Student: The target is an archaeal PilT domain protein. Its site spans helices, strands and loops, mixing hydrophobic residues with acidic ones and serines.

The target sequence is: MSQVSRSTPLFVDTNAFVAVFNEDDTHHDAATELLDGIGAGEYAYGPLYTSRYVLSETATTLLYGVGHAEAVEAVATVRDSSSINLIDVDPHRFDVTVKQFEQYDDQSISFIDHMNATLAEEYDISHIFAFDDDFATLGLTRVPVDTGEV

The starting design, a 93-residue minibinder, is: MSREGRRALSRLGAAIIFWGLEIQQRAREEAGSEEGAEDLRRMREELERLRRLYERYLEEGPDSPEEIERQLRIQIEAYKAWKEEVERRARER

In silico complex, binder last:
Amino acid sequence: MSQVSRSTPLFVDTNAFVAVFNEDDTHHDAATELLDGIGAGEYAYGPLYTSRYVLSETATTLLYGVGHAEAVEAVATVRDSSSINLIDVDPHRFDVTVKQFEQYDDQSISFIDHMNATLAEEYDISHIFAFDDDFATLGLTRVPVDTGEV
Amino acid sequence: MSREGRRALSRLGAAIIFWGLEIQQRAREEAGSEEGAEDLRRMREELERLRRLYERYLEEGPDSPEEIERQLRIQIEAYKAWKEEVERRARER
């Protein structure tokens, strides 16, 4: 029985990418250490997933927080990576997100956070690389916040 | 270290991270292949050397941003060559 086959799929949130690509981010050290550990086989997470909307939000955040060249490079890095599965959001997936967004009328959870949660559920992904409390509210286990690796 | 040097170093750090993720994913995909295992071992050794260089740059600073950019280009070319060779062998089966 192979230990390699027991990896936990992981969805990657905007703030995780921003933390990696912005050295001044409060979570920079934790985010880079987590991904380093995944790449070294220390933490059994994989495959990695994210959405095109996360990538769009990441680009915008880095543009204003760091700079244009850095945002361009981050987008290219994520798009060109074969280790991160970039999920497309078709009209059906978008409509599911809209419906969930409408239903949480007493919460200030962003549309993209709802989208991440609905995509994660569709892919049977229970873990998200994220720092925001909103994902715990949406029923996801936050890595490393809830799991403690770093 | 200059702002340009810090930005270049951040780019190198990100490249190391994503290259490591790629190597780990290929390790999962190529389990049981002796040829694949040798390629992965070699790539992991090169990645570890680059990580040590990156950590040295963090602590002591590089001589210039150009040194970091040169390391980036060397490692990107090595990675591309490795990836192409692995893909070529897979196609020839």

How do they meet?

Tutor: The structures are models, so every effect on binding is a prediction rather than a measurement. The binder's first helix lays Ala14, Ile17, Phe18 and Leu21 against the hydrophobic surface. Its Arg6, Arg7 and Arg11 pair with target Glu23, Glu70 and Glu73, respectively.

Student: Will the first trial, Leu21Ser with Arg28Thr, let the binder engage the target more strongly?

Tutor: No, far less strongly in the prediction, so the start remains our reference, the best design so far. Binder Leu21 rests against target Leu35, Ile38 and Leu48, while binder Arg28 only grazes the target. The variant cannot be placed reliably. Lost hydrophobic packing is a plausible cause, though neither swap is isolated.

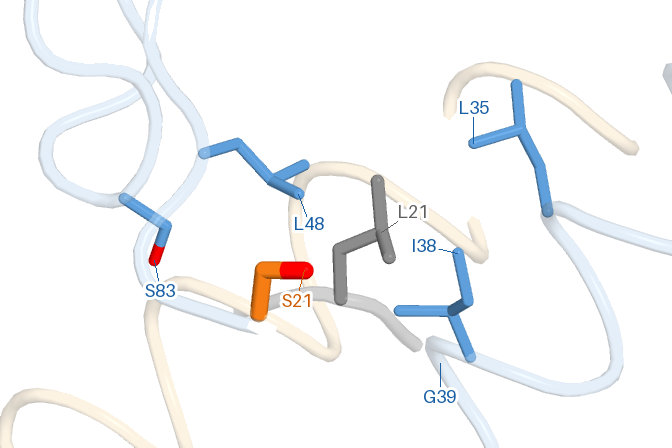
Leu21Ser near target Leu35, Ile38 and Leu48, with the old side chain gray, the new one orange and target residues blue. The close-ups each come from a single predicted structure, whose polar contacts are dashed; the text counts only contacts that most of the models share.

Student: Is Ser10Thr a favourable change for binding?

Tutor: Yes, it is predicted to be favourable and enters the reference. The serine in helix 1 hardly reaches target Phe21 and Glu23. Threonine packs against both and hydrogen-bonds to Glu23, its extra methyl probably improving the fit. Binder Arg11 also gains a salt bridge to target Glu70.

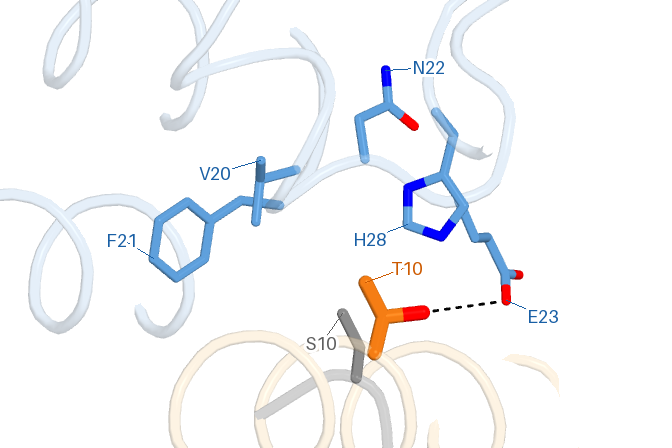
Ser10Thr beside target Phe21 and Glu23.

Student: How do Phe18Glu and Tyr79Lys alter recognition of the target?

Tutor: Predicted recognition worsens greatly, and the reference stays. Binder Phe18 nestles among target Phe17, Phe21, Leu35, Thr77 and Ile84, whereas glutamate contacts target Ser81 instead. In helix 3, binder Tyr79's hydrogen bond to the backbone of target Asp80 disappears. Either loss could contribute.

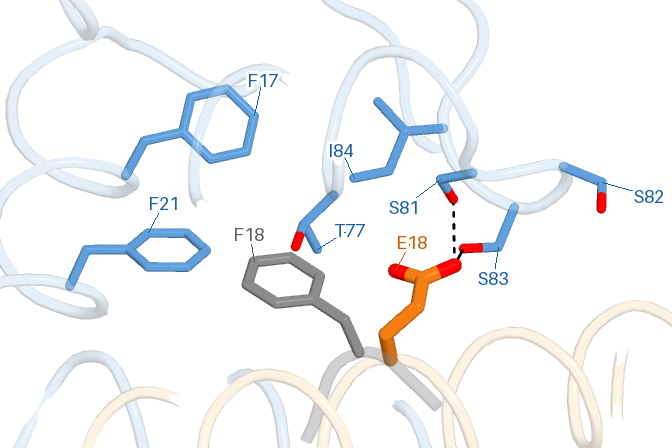
Phe18Glu with target Phe17, Phe21, Thr77, Ser81 and Ile84.

Student: Is complex formation favoured or disfavoured by Gly13Lys with Ile17Arg?

Tutor: Disfavoured in the model, so neither is kept. Binder position 13 makes no lasting contact either way. Ile17 lies against target Thr32 and Leu35; arginine gives up Leu35 and pairs with target Asp36, which loses its bridge to binder Arg51. The design seems to sacrifice packing merely to exchange one salt bridge for another.

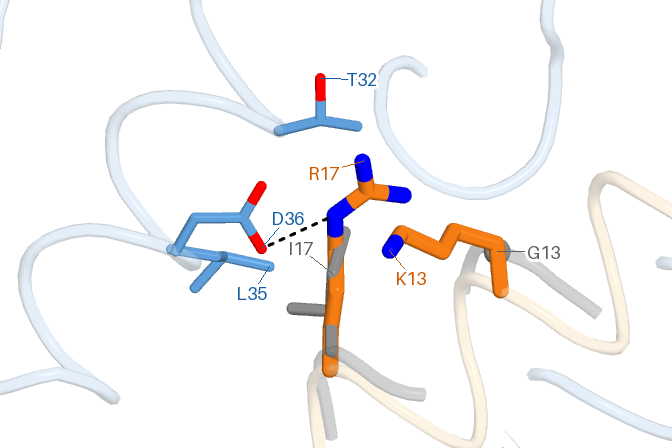
Ile17Arg and Gly13Lys with target Thr32, Leu35 and Asp36.

Student: Will Arg26Ile with Ile76Lys make the binder engage more strongly?

Tutor: Yes, stronger binding is predicted, and both swaps join the reference. Binder position 26 has no steady contact before or after. Ile76 has none either, but Lys76 reaches from helix 3 to form a salt bridge with target Glu73. That charge pairing may explain the gain, although this trial cannot separate the swaps.

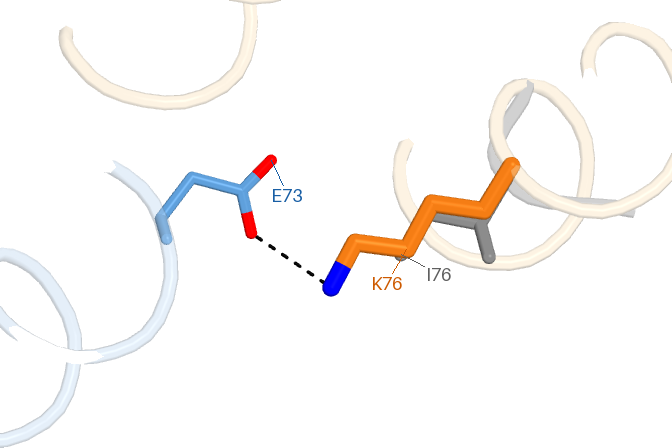
Ile76Lys and target Glu73.

Student: Could you say whether Arg7Glu with Arg11His is favourable?

Tutor: It is computed to be highly unfavourable, and the reference holds. Both binder arginines form salt bridges with target Glu70. Glu7 instead puts a negative charge beside it, while His11 touches only target Glu73. Repulsion probably compounds the lost attraction.

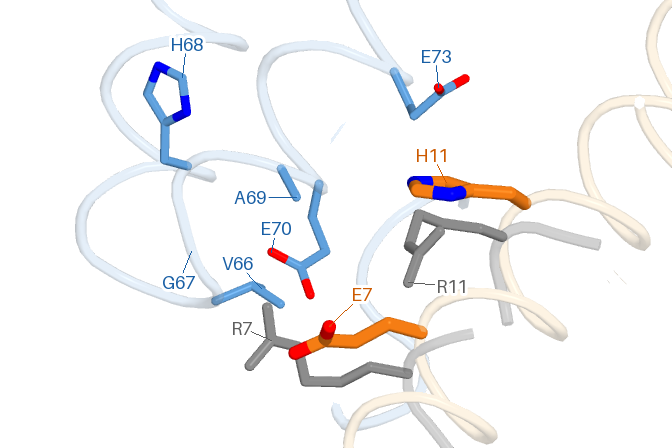
Arg7Glu and Arg11His near target Val66, Ala69, Glu70 and Glu73.

Student: What do Leu21Tyr and Gln24Ile do to recognition?

Tutor: It worsens sharply in the prediction, so both are dropped. In the reference, binder Leu21 touches target Ile38 and Gly39. Tyrosine keeps Ile38 and hydrogen-bonds to the backbones of target Leu48 and Ser83. Binder position 24 meets target Gly39 either way. These contacts do not explain so large a decline.

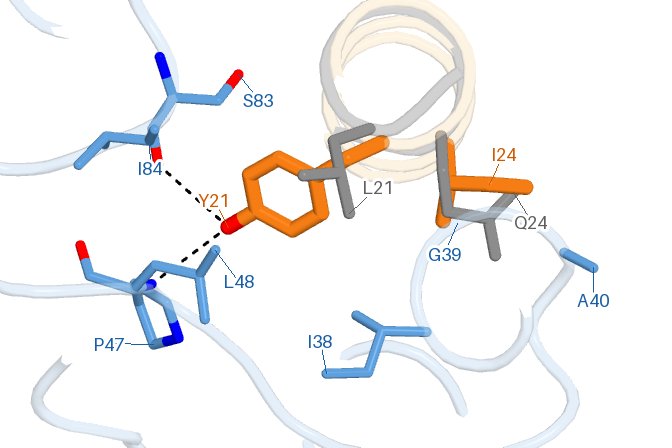
Leu21Tyr and Gln24Ile with target Ile38, Gly39, Leu48 and Ser83.

Student: Do Arg3Glu, Gln24Arg and Tyr54Glu together favour complex formation?

Tutor: No, the modelled complex is strongly disfavoured, and the reference is unchanged. The binder sits differently: its position 24 leaves target Gly39 to pair with target Glu73, and its position 54, in helix 2, newly meets target Ser82 and Ser83. Binder position 3 has no steady contact in either form. The new contacts belong to another arrangement, so they cannot be read as additions to the old interface.

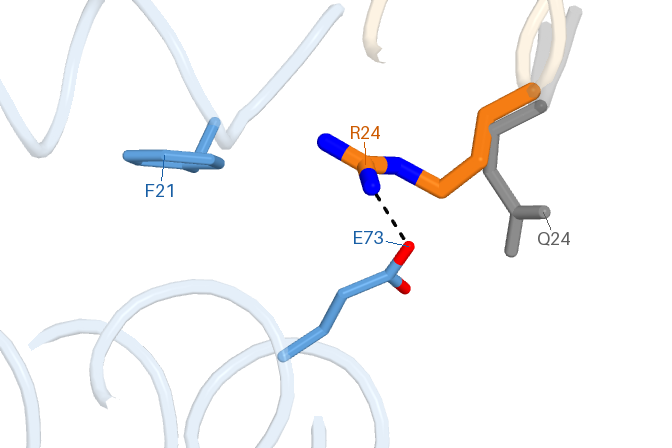
Gln24Arg near target Phe21 and Glu73, with the old binder laid onto the new pose.

Student: Will Arg11His alone give stronger engagement?

Tutor: No, weaker engagement is expected, so arginine stays. Histidine hydrogen-bonds to target Glu73 but loses target Ala69 and the bridge to target Glu70, plausibly because it is shorter and mostly uncharged. The decline is smaller than when Arg7Glu accompanies it, suggesting that Arg7Glu adds harm of its own.

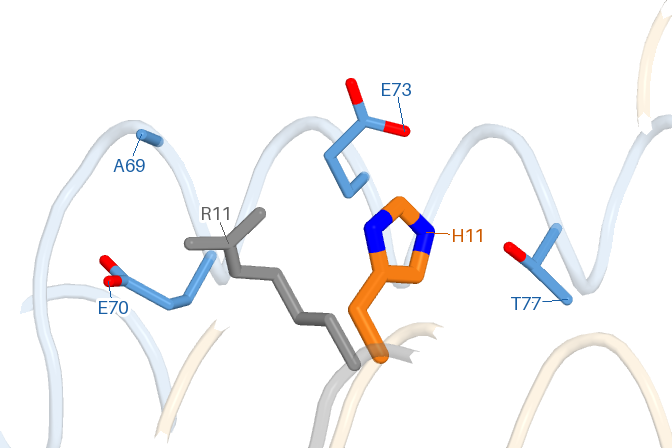
Arg11His beside target Ala69, Glu70 and Glu73.

Student: Is Arg7Trp a favourable swap?

Tutor: No, it is predicted to be unfavourable and is not kept. Tryptophan lies against target Phe21, Glu70 and Glu73 but cannot make arginine's salt bridge. Although binder Arg3 now pairs with target Glu70, aromatic bulk seems a poor substitute for positive charge at position 7.

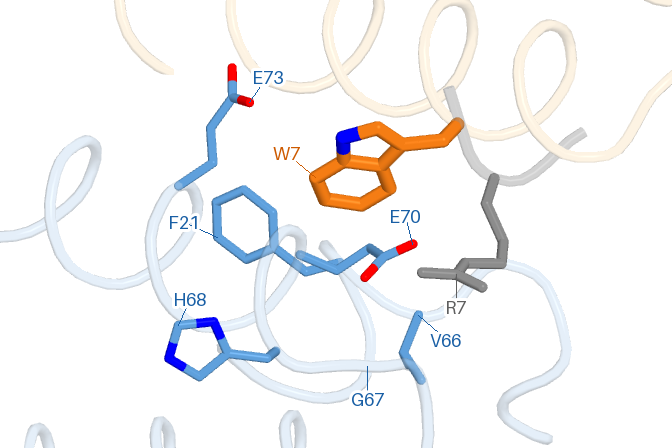
Arg7Trp among target Phe21, Val66, Glu70 and Glu73.

Student: How does recognition change with Phe18Asp and Leu21Val?

Tutor: It becomes far worse in the prediction, and the reference stands. Binder Phe18 and Leu21 normally cover much of the hydrophobic surface, and the variant has no trustworthy placement. A short acid and a smaller branched residue presumably cover that surface poorly.

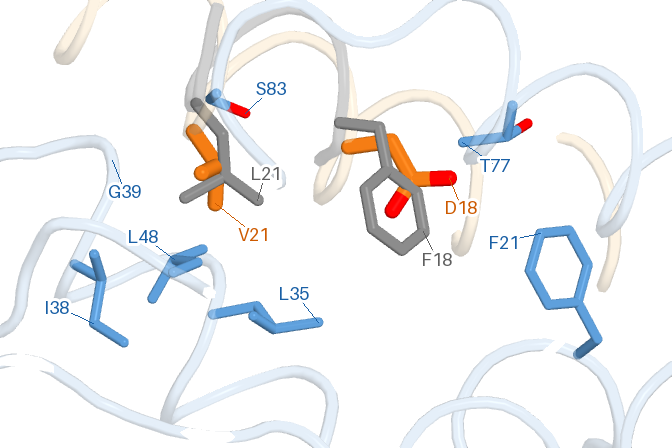
Phe18Asp and Leu21Val near target Phe21, Leu35, Ile38 and Thr77, with the variant laid onto the earlier design's pose.

Student: Is the complex favoured or disfavoured by Phe18Arg with Lys83Gln?

Tutor: Heavily disfavoured, as computed, so neither carries forward. Of the phenylalanine's partners, arginine retains only target Thr77. In helix 3, binder Gln83 keeps lysine's hydrogen bond to the backbone of target Asp80 but loses the one to target Ser82. A charge seems ill suited to the hydrophobic pocket, though both swaps may matter.

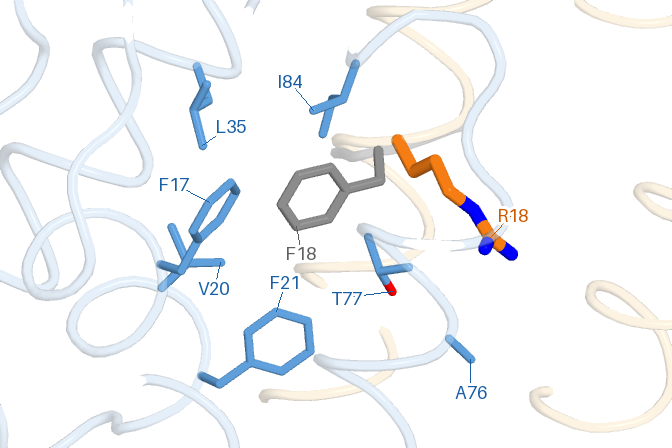
Phe18Arg with target Phe17, Phe21, Leu35, Thr77 and Ile84.

Student: Will Ile17Leu, Phe18Leu and Gln25Phe let the binder hold on more strongly?

Tutor: No, predicted binding is much weaker, and the reference remains. Binder Leu17 and Phe25 keep their predecessors' partners and add target Asp36 and Ser82, respectively. Binder Leu18, however, loses target Phe17, Leu35 and Ile84. The swaps are not separated, but hydrophobicity without the ring's size and shape appears insufficient there.

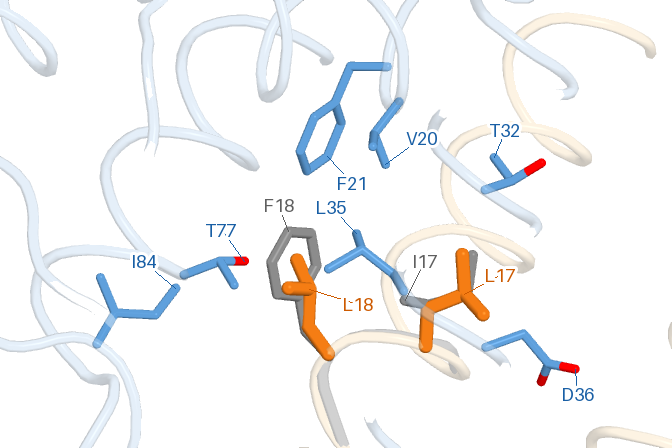
Phe18Leu and Ile17Leu with target Phe21, Thr32, Leu35, Asp36 and Thr77.

Student: Are Arg7Lys, Gly20Leu and Arg28Lys favourable together?

Tutor: Yes, the prediction is favourable, and this becomes the reference. Binder Lys7 stays against target Val66 and Glu70, trading the salt bridge for a hydrogen bond to Val66's backbone. Where binder Gly20 just brushes target Gly39, leucine covers both Gly39 and Ala40. Binder position 28 makes no lasting contact. Added packing with charge preserved is a reasonable explanation, but no single swap can take the credit.

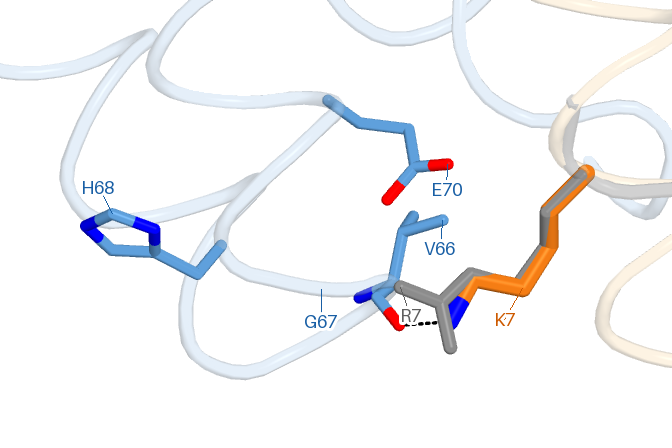
Arg7Lys beside target Val66 and Glu70.

Student: How do Phe18Tyr and Glu29Lys affect recognition?

Tutor: Modelled recognition worsens, so the reference is retained. Tyrosine keeps the phenylalanine's partners, while binder position 29 loses a marginal touch on target Ser82. Binder Leu20 and Gln25 also slip off target Ala40 and Ser82, respectively. Burying a hydroxyl may be costly, but the contacts do not settle the cause.

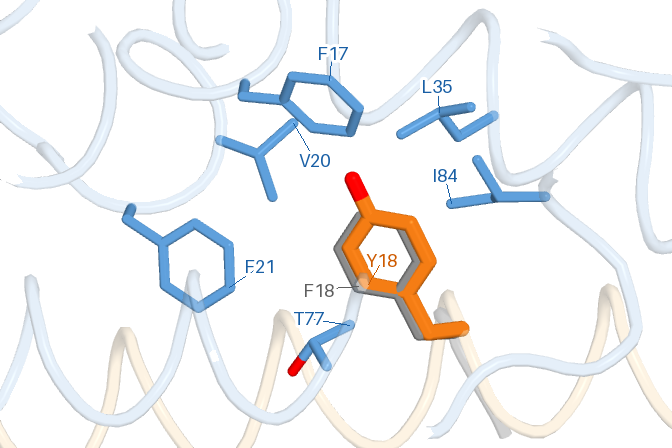
Phe18Tyr among target Phe17, Phe21, Leu35, Thr77 and Ile84.

Student: Which design is best overall?

Tutor: The one carrying Arg7Lys, Ser10Thr, Gly20Leu, Arg26Ile, Arg28Lys and Ile76Lys. It is predicted to bind far better than the start, with a confidently modelled interface.

Its sequence is: MSREGRKALTRLGAAIIFWLLEIQQIAKEEAGSEEGAEDLRRMREELERLRRLYERYLEEGPDSPEEIERQLRIQKEAYKAWKEEVERRARER

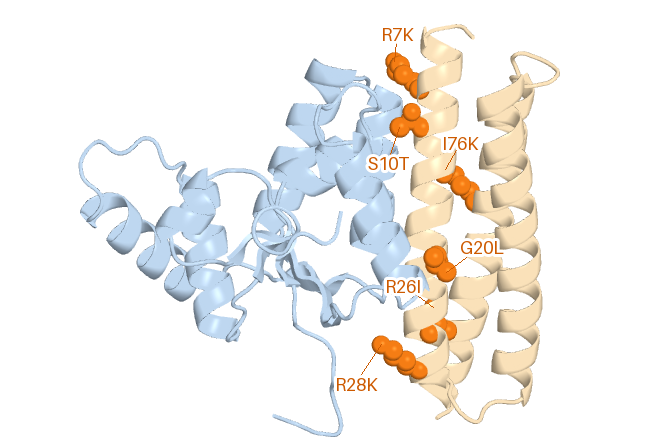
The whole final complex, with the target pale blue, the binder pale orange and side chains that differ from the start as orange spheres.

Student: What does this target want from a binder?

Tutor: The predictions favour a helix with a hydrophobic centre: phenylalanine at binder position 18, among target Phe17, Phe21, Leu35, Thr77 and Ile84, supported by the binder's aliphatic Ile17, Leu20 and Leu21. That evidence comes from combined swaps. Single swaps support threonine over serine at 10, arginine over histidine at 11, and arginine over tryptophan at 7.

Around that centre, they favour positive side chains facing the target's acids: binder Lys7 and Arg11 by target Glu70, and binder Lys76 by target Glu73. Binder Arg6 and Arg51 pair with target Glu23 and Asp36, and binder Glu22 hydrogen-bonds to the target's serine loop, though no trial varies these.

The predictions argue against a charged or smaller residue at 18 and, less sharply, tyrosine there. Designs with serine, valine or tyrosine at 21, arginine at 17, or an acid at 7 also fare poorly. Overall, they favour adding contacts at the rim while preserving the hydrophobic centre and the complementary charges.